The starting design is an antibody Fv directed at the intermembrane phospholipid transport system binding protein MlaB from Candidatus Erwinia haradaeae. All structures here are computed, and each effect comes from a prediction model's assessment of the interface, not from measurement.

Target sequence: MSTHLHWEVQKGHLYLRGELTYETLQPLWLQHKKVMQYVDHINLAKLTRVDTGGLALLIHLQAMAIRHGKSLYFSGITKKLHTLITLYHLQNIIKGTP

Starting design: VH: QVQLQESGPGLVKPSETLSLTCTVSGGSIRQVGWSWIRQPPGKGLEWIGYILLEVFTIYNPSLKSRVTISVDTSKKQFSLKLSSVTAADTAVYYCARLPFGRSEFAFDIWGQGTMVTVSS VL: QSALTQPASVSGSPGQSITISCTGTSSDVGYYSNFSWYQQHPGKAPKFMIYDENNRASGVSNRFSGSKSGNTASLTISGLQAEDEADYYCSSPPDDDSVAFGGGTKLTVL

The predicted pose of the binder on its target:
Amino acid sequence: MSTHLHWEVQKGHLYLRGELTYETLQPLWLQHKKVMQYVDHINLAKLTRVDTGGLALLIHLQAMAIRHGKSLYFSGITKKLHTLITLYHLQNIIKGTP
Amino acid sequence: QVQLQESGPGLVKPSETLSLTCTVSGGSIRQVGWSWIRQPPGKGLEWIGYILLEVFTIYNPSLKSRVTISVDTSKKQFSLKLSSVTAADTAVYYCARLPFGRSEFAFDIWGQGTMVTVSS
Amino acid sequence: QSALTQPASVSGSPGQSITISCTGTSSDVGYYSNFSWYQQHPGKAPKFMIYDENNRASGVSNRFSGSKSGNTASLTISGLQAEDEADYYCSSPPDDDSVAFGGGTKLTVL
């Protein structure tokens, strides 16, 4: 797996793979308004690494989706990401399944 | 209950770096977000920036080239550095909590503020 | 100028109701949301009063209420009291990566 973040959008689903970290998130952040335009679901199953920077991006994307009148559903939540979500009490913001 | 206290020098020379620390007590530093806001004498509030989850920063575009916000979890502190200051940076500086889970972009707990004067 | 416009001052007599407005003038998303309100007495830090348009912060009197219509948020103070004399600031993000405060409204209780 790359030390980079990769993403694809298919039928309203954003698929993330590779690393979602403070060091890798910038390309997605710079394009997030365009990328998220028709997205209501983020699939995280192929992430190989995630840190608090990655989680901060996800909660920001959720906040922006809510401002646009929709809510994101998250699937494939990894064990590491679930631990971070619990540590910061973010279960009500990052809603989804493993 | 979480309490916030700003500290740092009250006088900074022009062109130098303003450096402030906010000490978090009565609770965990591991909160969703922390922010700095300032208020020039007799004027309104100006948002400087915030830091989410200890690493993800968003800065006011008018200040972005000069601002750094960071967290030191071991000291239960977060800090502001504002480089290349001028008299226009004279203000009361507040630190505040951004809970995010209750309201997005709202500041529910504030420090008492510290006055910083930029003068020769 | 600020992305949020407030009147510079409002006044009222004890026992009356007054309303302070906050109108968004520009937003990347075409509307404003997540309005919050802060009360600031002279020499003091701002106090968190209202969030997400109409929710009172813990410990805030039910004399304070918030609402929103279009891009205008309103703070209403009923049963006006002398201690309500203060500056009031609204806040709302105009886009995905910033936060704006209104210019502030000085409330005078006559």

Numbering is sequential along each chain. Binder residues are marked heavy or light, and unmarked residues belong to the target. The Fv lies across a largely helical surface. In CDR-H2, heavy L53 sits among T52, L55, A56, I59 and Y88, while heavy F56 rests on L25, W29 and A56. CDR-H3 covers I59, A63 and M64, and the light chain extends to K33, H60, R67 and H68.

The first candidate is heavy L52E, at a CDR-H2 leucine that only grazes A56 and H60. Predicted affinity falls sharply. The glutamate hydrogen-bonds to H60, while light D96 loses its backbone bond to that residue. The new bond probably cannot repay the cost of partly burying a charge.

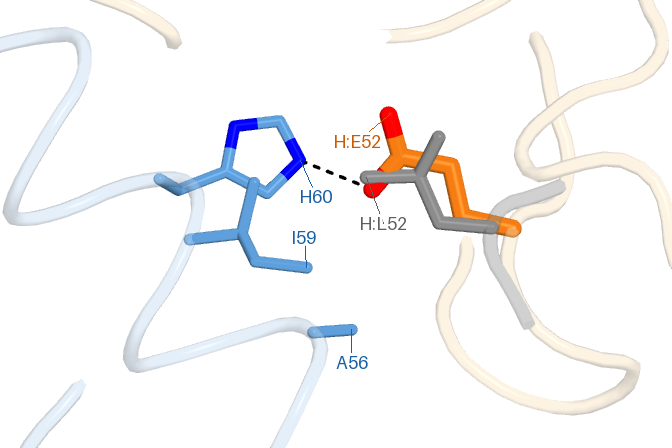
Heavy L52E beside target A56, I59 and H60, with the old side chain gray, the new one orange and target residues blue. Throughout, dashed lines are the polar contacts of just the one model drawn; the text goes by what most predictions agree on, which may be fewer bonds.

Heavy L53P replaces the leucine nestled between T52 and Y88, whose backbone also hydrogen-bonds to T52. It is predicted to be very harmful, and no reliable pose emerges. Proline has less reach and no backbone NH, so it may spoil both packing and loop geometry.

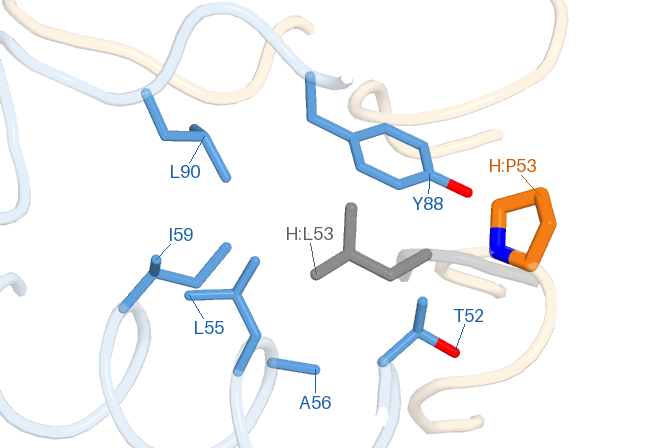
Heavy L53P laid onto the earlier pose, with target T52, L55, I59 and Y88.

Heavy L53S puts a small polar residue at the same site. This candidate is a far poorer predicted binder and cannot be placed with confidence. Serine retains a normal backbone, which suggests that the leucine's nonpolar side chain is itself needed.

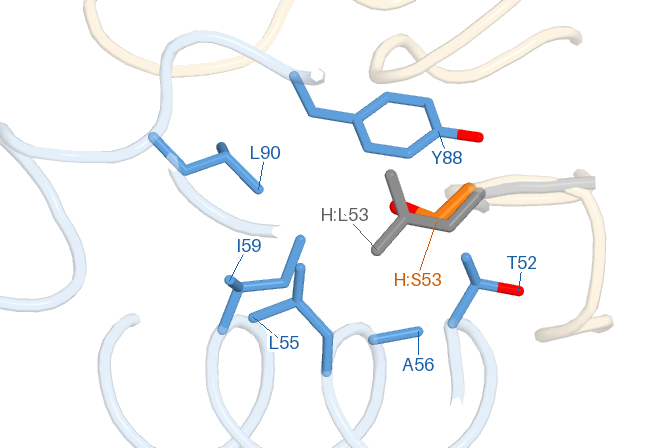
Heavy L53S laid onto the earlier pose, with target L55, A56, I59 and Y88.

Light D95W alters a CDR-L3 aspartate whose backbone bonds to R67. The replacement is predicted to be harmless but brings no gain. The tryptophan lies against A63 and its backbone bonds to H60, while light D96 gives up H60 and M64. Gains and losses appear to cancel, and the starting sequence remains the working design.

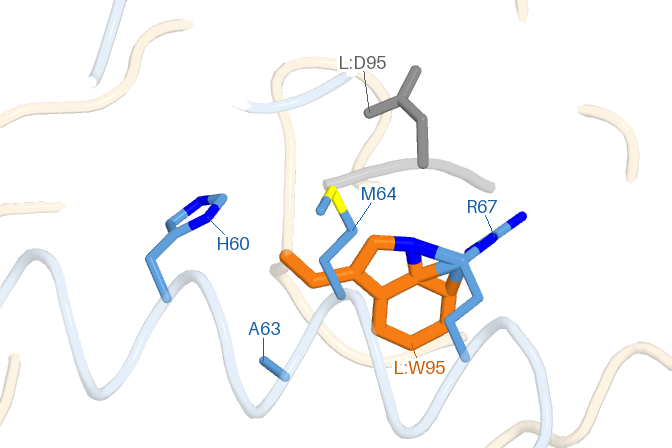
Light D95W near target H60, A63, M64 and R67, with the old binder laid onto the new pose.

Heavy F56Y+F100Y adds hydroxyls to two rings, the first touching L25, W29 and A56, the second I59 and A63. The pair is predicted to weaken binding. Heavy Y56 hydrogen-bonds to W29 but leaves L25, and heavy Y100 bonds to H60. The hydroxyls may be costly to strip of water here, though neither can be blamed individually.

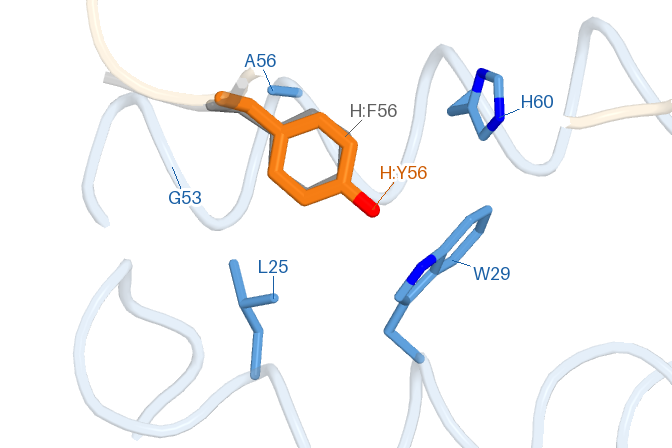
Heavy F56Y with target L25, W29, A56 and H60.

Heavy V55Y enlarges a CDR-H2 residue that leans on Y22. Predicted affinity falls. The tyrosine also reaches G53, and light S33 gains a bond to the R67 backbone. However, heavy F56 leaves L25, and light P93 and light D96 lose backbone bonds, so the ring may be nudging the whole Fv.

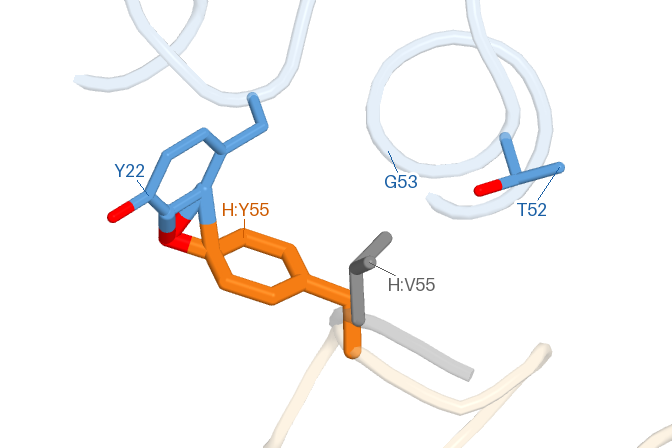
Heavy V55Y beside target Y22, T52 and G53.

Heavy L52W+V55T with light P93W changes the leucine near H60, the valine on Y22 and a CDR-L3 proline that contacts and hydrogen-bonds to R67. The combination is predicted to weaken binding greatly, leaving no dependable pose. Crowding by either tryptophan is plausible but unproven.

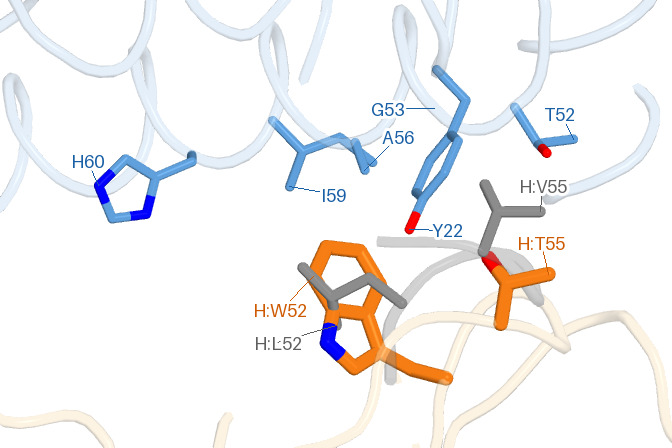
Heavy L52W+V55T with target Y22, T52, A56 and H60.

Heavy L53H with light P93W replaces both the leucine against I59 and Y88 and the proline on R67. Predicted affinity drops steeply, and the pose is uncertain. A polar histidine probably fits the leucine's site poorly, although the tryptophan could also be responsible.

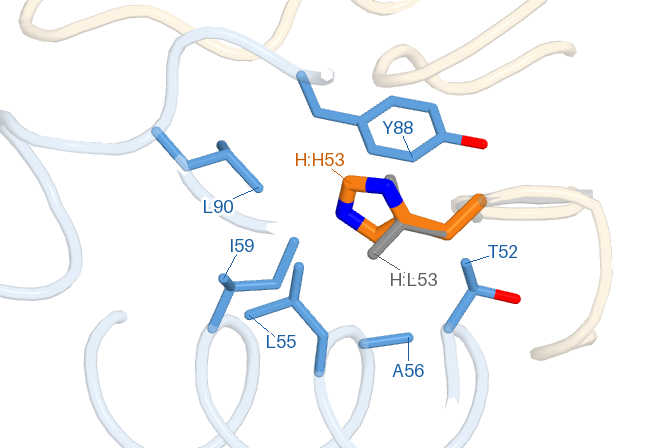
Heavy L53H laid onto the earlier pose, with target T52, L55, I59 and Y88.

Light Y32K concerns a CDR-L1 tyrosine with no persistent target contact. It is predicted to be helpful and enters the working design. The lysine lies against R67, and their backbones hydrogen-bond. Light D96 gains a bond to H68, while light P93 loses its bond to R67. Since lysine and arginine are both positive, the benefit likely comes from how the loop settles rather than from charge pairing.

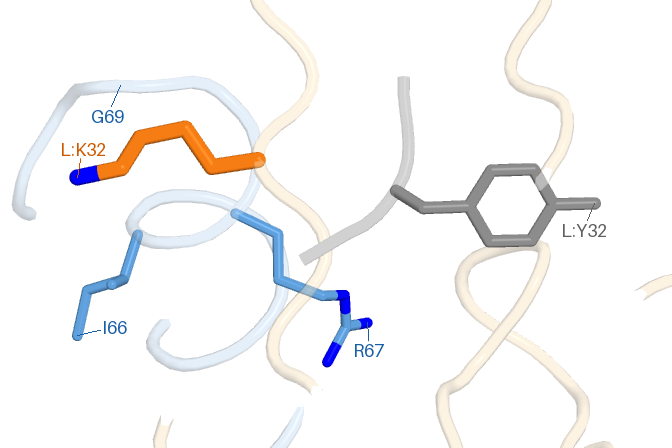
Light Y32K near target I66, R67 and G69, with the old binder laid onto the new pose.

Heavy F100S+G101E changes the CDR-H3 phenylalanine on I59 and A63 and a glycine that brushes I93. Predicted affinity rises, and both replacements join the working design. The pose shifts, so that heavy S100 bonds to the Y88 backbone and touches H89, and the backbone of heavy E101 bonds to N92. Heavy V32 now meets I59 and I93, and heavy L52 meets H60, although the backbone bonds from light K32 to R67 and light D96 to H60 disappear. Removing the ring may let the heavy chain settle against this target loop, but the two replacements are not tested separately.

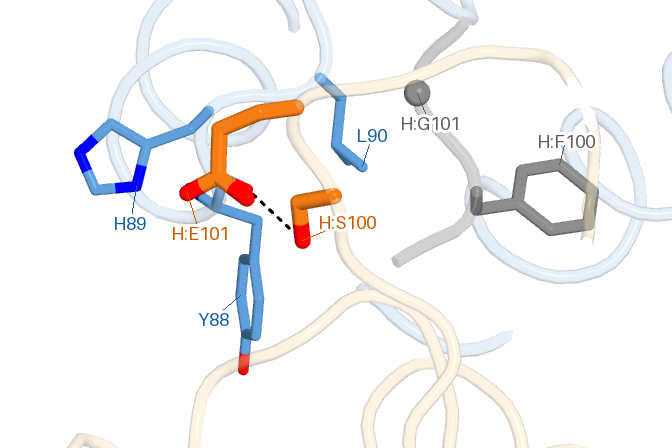
Heavy F100S+G101E near target Y88, H89 and L90, with the old binder laid onto the new pose.

Heavy V32R with light G30Q+P93G alters the CDR-H1 valine now on I59, L90 and I93, a glycine without steady contact, and the proline on A63 and R67. The result is a much poorer predicted binder with no trustworthy pose. An arginine among nonpolar residues or a more flexible CDR-L3 could each explain this.

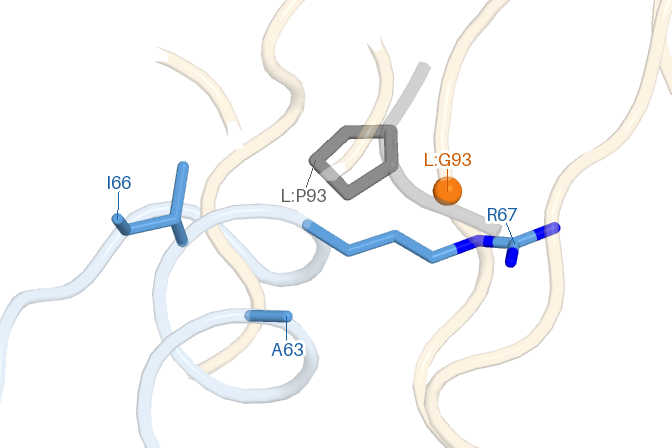
Light P93G laid onto the earlier pose, with target A63, I66 and R67.

Heavy I58F+S103V with light Y31F replaces an isoleucine on W29 and H60, a serine skimming I66, N92 and I93, and a tyrosine just reaching R67. Together they are predicted to be very harmful. Heavy F58 keeps both partners, heavy V103 presses on I66 and I93, and light F31 lies on R67. Meanwhile, heavy Y50 and heavy L52 lose their hold on H60, and heavy F56 leaves L57, which may outweigh the added packing.

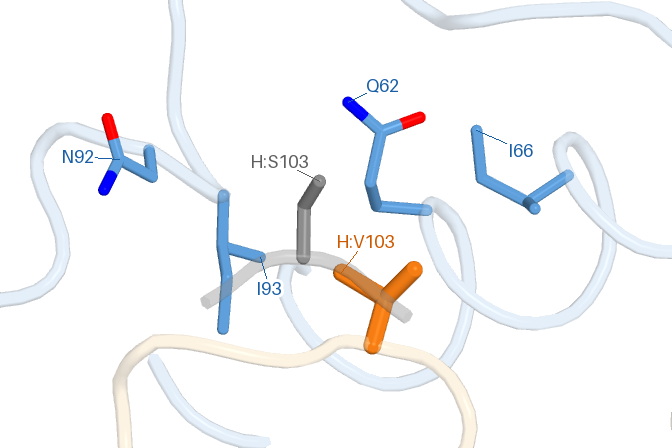
Heavy S103V with target Q62, I66, N92 and I93.

Heavy I58W+R102Q with light S33Q changes the same isoleucine, an arginine glancing off I93 and a serine with no regular partner. Predicted affinity falls a long way. Heavy W58 stays on W29 and H60, heavy Q102 makes no lasting contact, and light Q33 reaches R67. Heavy V32 leaves I59 and I93, and heavy F56 leaves L25, so added bulk may be loosening the nonpolar packing.

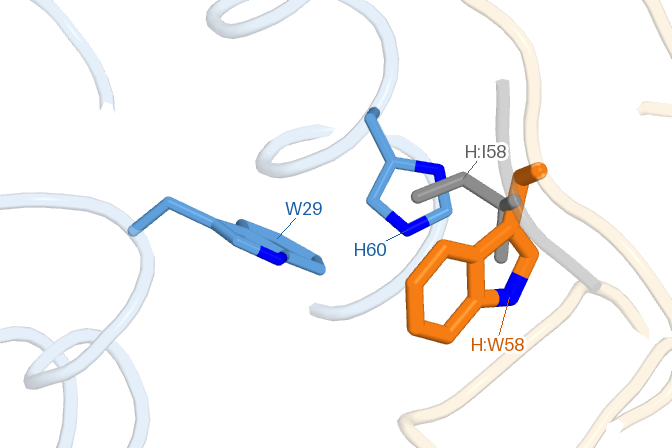
Heavy I58W against target W29 and H60.

Heavy F56M+I58F pairs a replacement of the ring spanning L25, W29, A56, L57 and H60 with one of the neighboring isoleucine. Predicted affinity is essentially unchanged, and the working design stands. Heavy M56 retains only L25 and A56, while heavy F58 covers W29 and H60. One larger side chain may be compensating for one slimmer one.

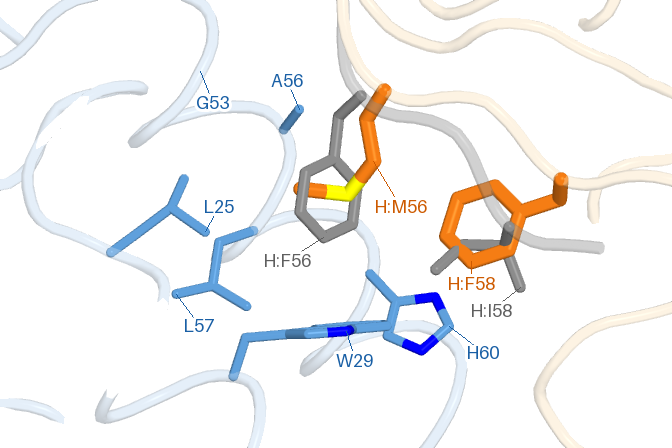
Heavy F56M+I58F with target L25, W29, A56, L57 and H60.

Heavy F56W+S100M with light S33D alters that same ring, the serine bonded to the Y88 backbone and a serine lacking steady contact. This candidate is predicted to weaken binding severely. Heavy W56 keeps the ring's partners and bonds to H60, but the pose shifts, heavy M100 scarcely reaches I59 and I93, and light D33 finds no partner. Heavy V32 also leaves both isoleucines, so the arrangement gained with heavy F100S+G101E seems to be undone.

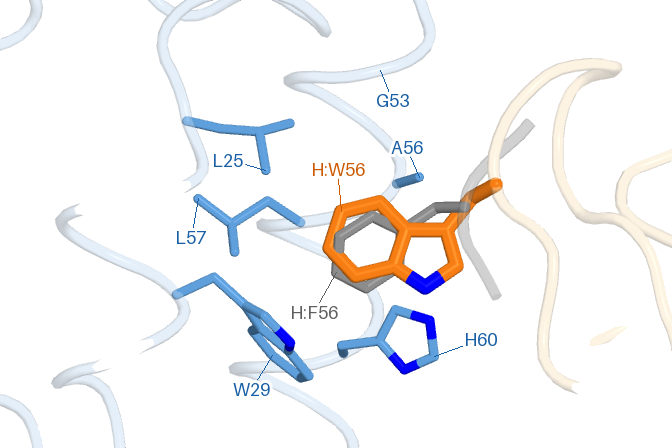
Heavy F56W with target L25, W29, L57 and H60.

Heavy S103V now appears alone, at the serine loosely adjoining I66, N92 and I93. It is a poorer predicted binder, even though the valine packs against A63, I66 and I93 and heavy R30 gains L87. The contacts do not explain the decline.

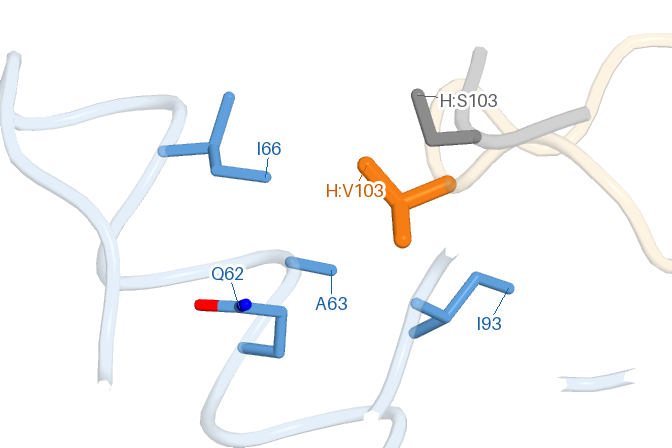
Heavy S103V near target A63, I66 and I93, with the old binder laid onto the new pose.

Heavy R30F+F56M with light D97N replaces an arginine hydrogen-bonded to Y88, the ring spanning L25 to H60 and an aspartate salt-bridged to K33. The set is predicted to be strongly harmful. Heavy F30 only rests on Y88, heavy M56 touches just A56 and L57, and light N97 lies on W29. The polar links and much of the ring's packing vanish together, and the losses probably add up.

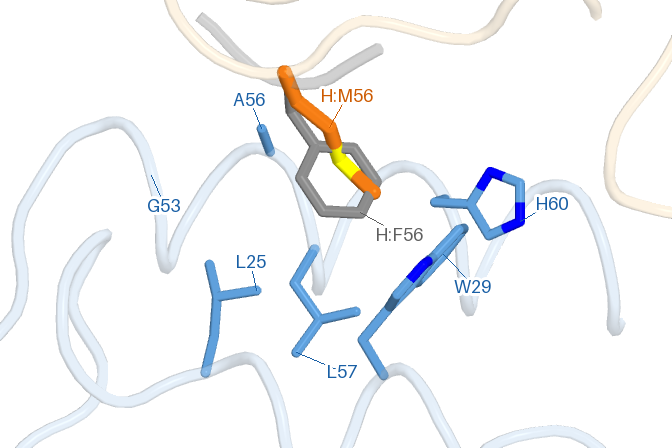
Heavy F56M with target L25, W29, A56 and L57.

Heavy S103D with light Y31F+D97E changes the serine near I66, the tyrosine at the edge of R67 and the aspartate paired with K33. The combination is predicted to strengthen binding and becomes the working design. Heavy D103 touches I66 and forms a salt bridge with K95. Light F31 lies on R67, light E97 trades K33 for W29, and light D96 regains its backbone bond to H60. A carboxylate able to reach K95 may suit heavy position 103 better than valine, but no candidate isolates it.

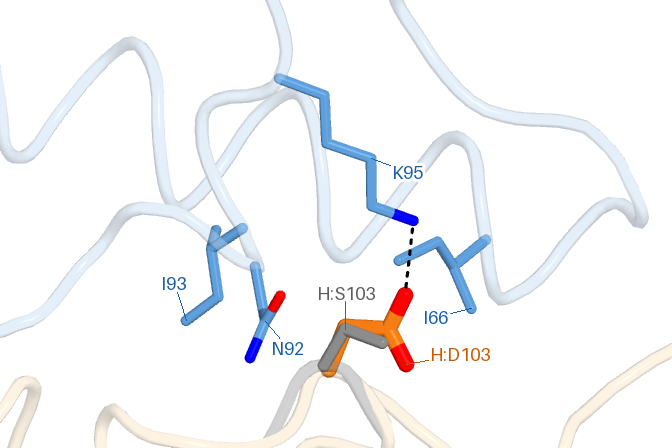
Heavy S103D with target I66, N92, I93 and K95.

The best design therefore carries heavy F100S+G101E+S103D and light Y31F+Y32K+D97E. It is a far better predicted binder than the start, and its interface is modelled with confidence.

Final design: VH: QVQLQESGPGLVKPSETLSLTCTVSGGSIRQVGWSWIRQPPGKGLEWIGYILLEVFTIYNPSLKSRVTISVDTSKKQFSLKLSSVTAADTAVYYCARLPSERDEFAFDIWGQGTMVTVSS VL: QSALTQPASVSGSPGQSITISCTGTSSDVGFKSNFSWYQQHPGKAPKFMIYDENNRASGVSNRFSGSKSGNTASLTISGLQAEDEADYYCSSPPDDESVAFGGGTKLTVL

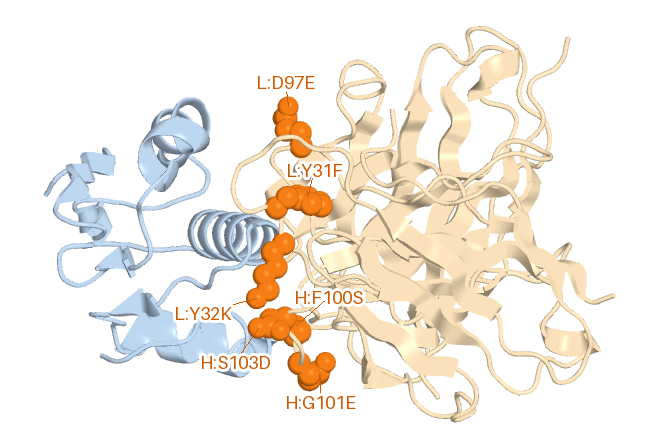
The final complex, with the target pale blue, the binder pale orange and side chains that differ from the start as orange spheres.

The predictions favor a nonpolar center with polar contacts around it. Leucine at heavy 53, against L55, A56, I59, Y88 and L90, has the clearest support. Around it, they favor valine at heavy 32 and heavy 55, leucine at heavy 52, and nonpolar residues at heavy 56 and 58 covering L25, W29 and H60, with heavy F105 on I59, A63, I66 and I93. At the rim, they favor heavy S100 and heavy E101 together along the loop from Y88 to N92, and acidic side chains at heavy 103 and light 96 facing K95 and K33. Light F31, light K32 and light P93 complete the interface around R67 and G69.

The predictions disfavor proline or polar residues at heavy 53, glutamate at heavy 52, tyrosine at heavy 55 and valine at heavy 103. Tryptophan in CDR-H2 and replacements of light P93 also fare badly, though only in combinations. An added hydrogen bond or extra packing does not reliably raise predicted affinity, particularly when established contacts are lost.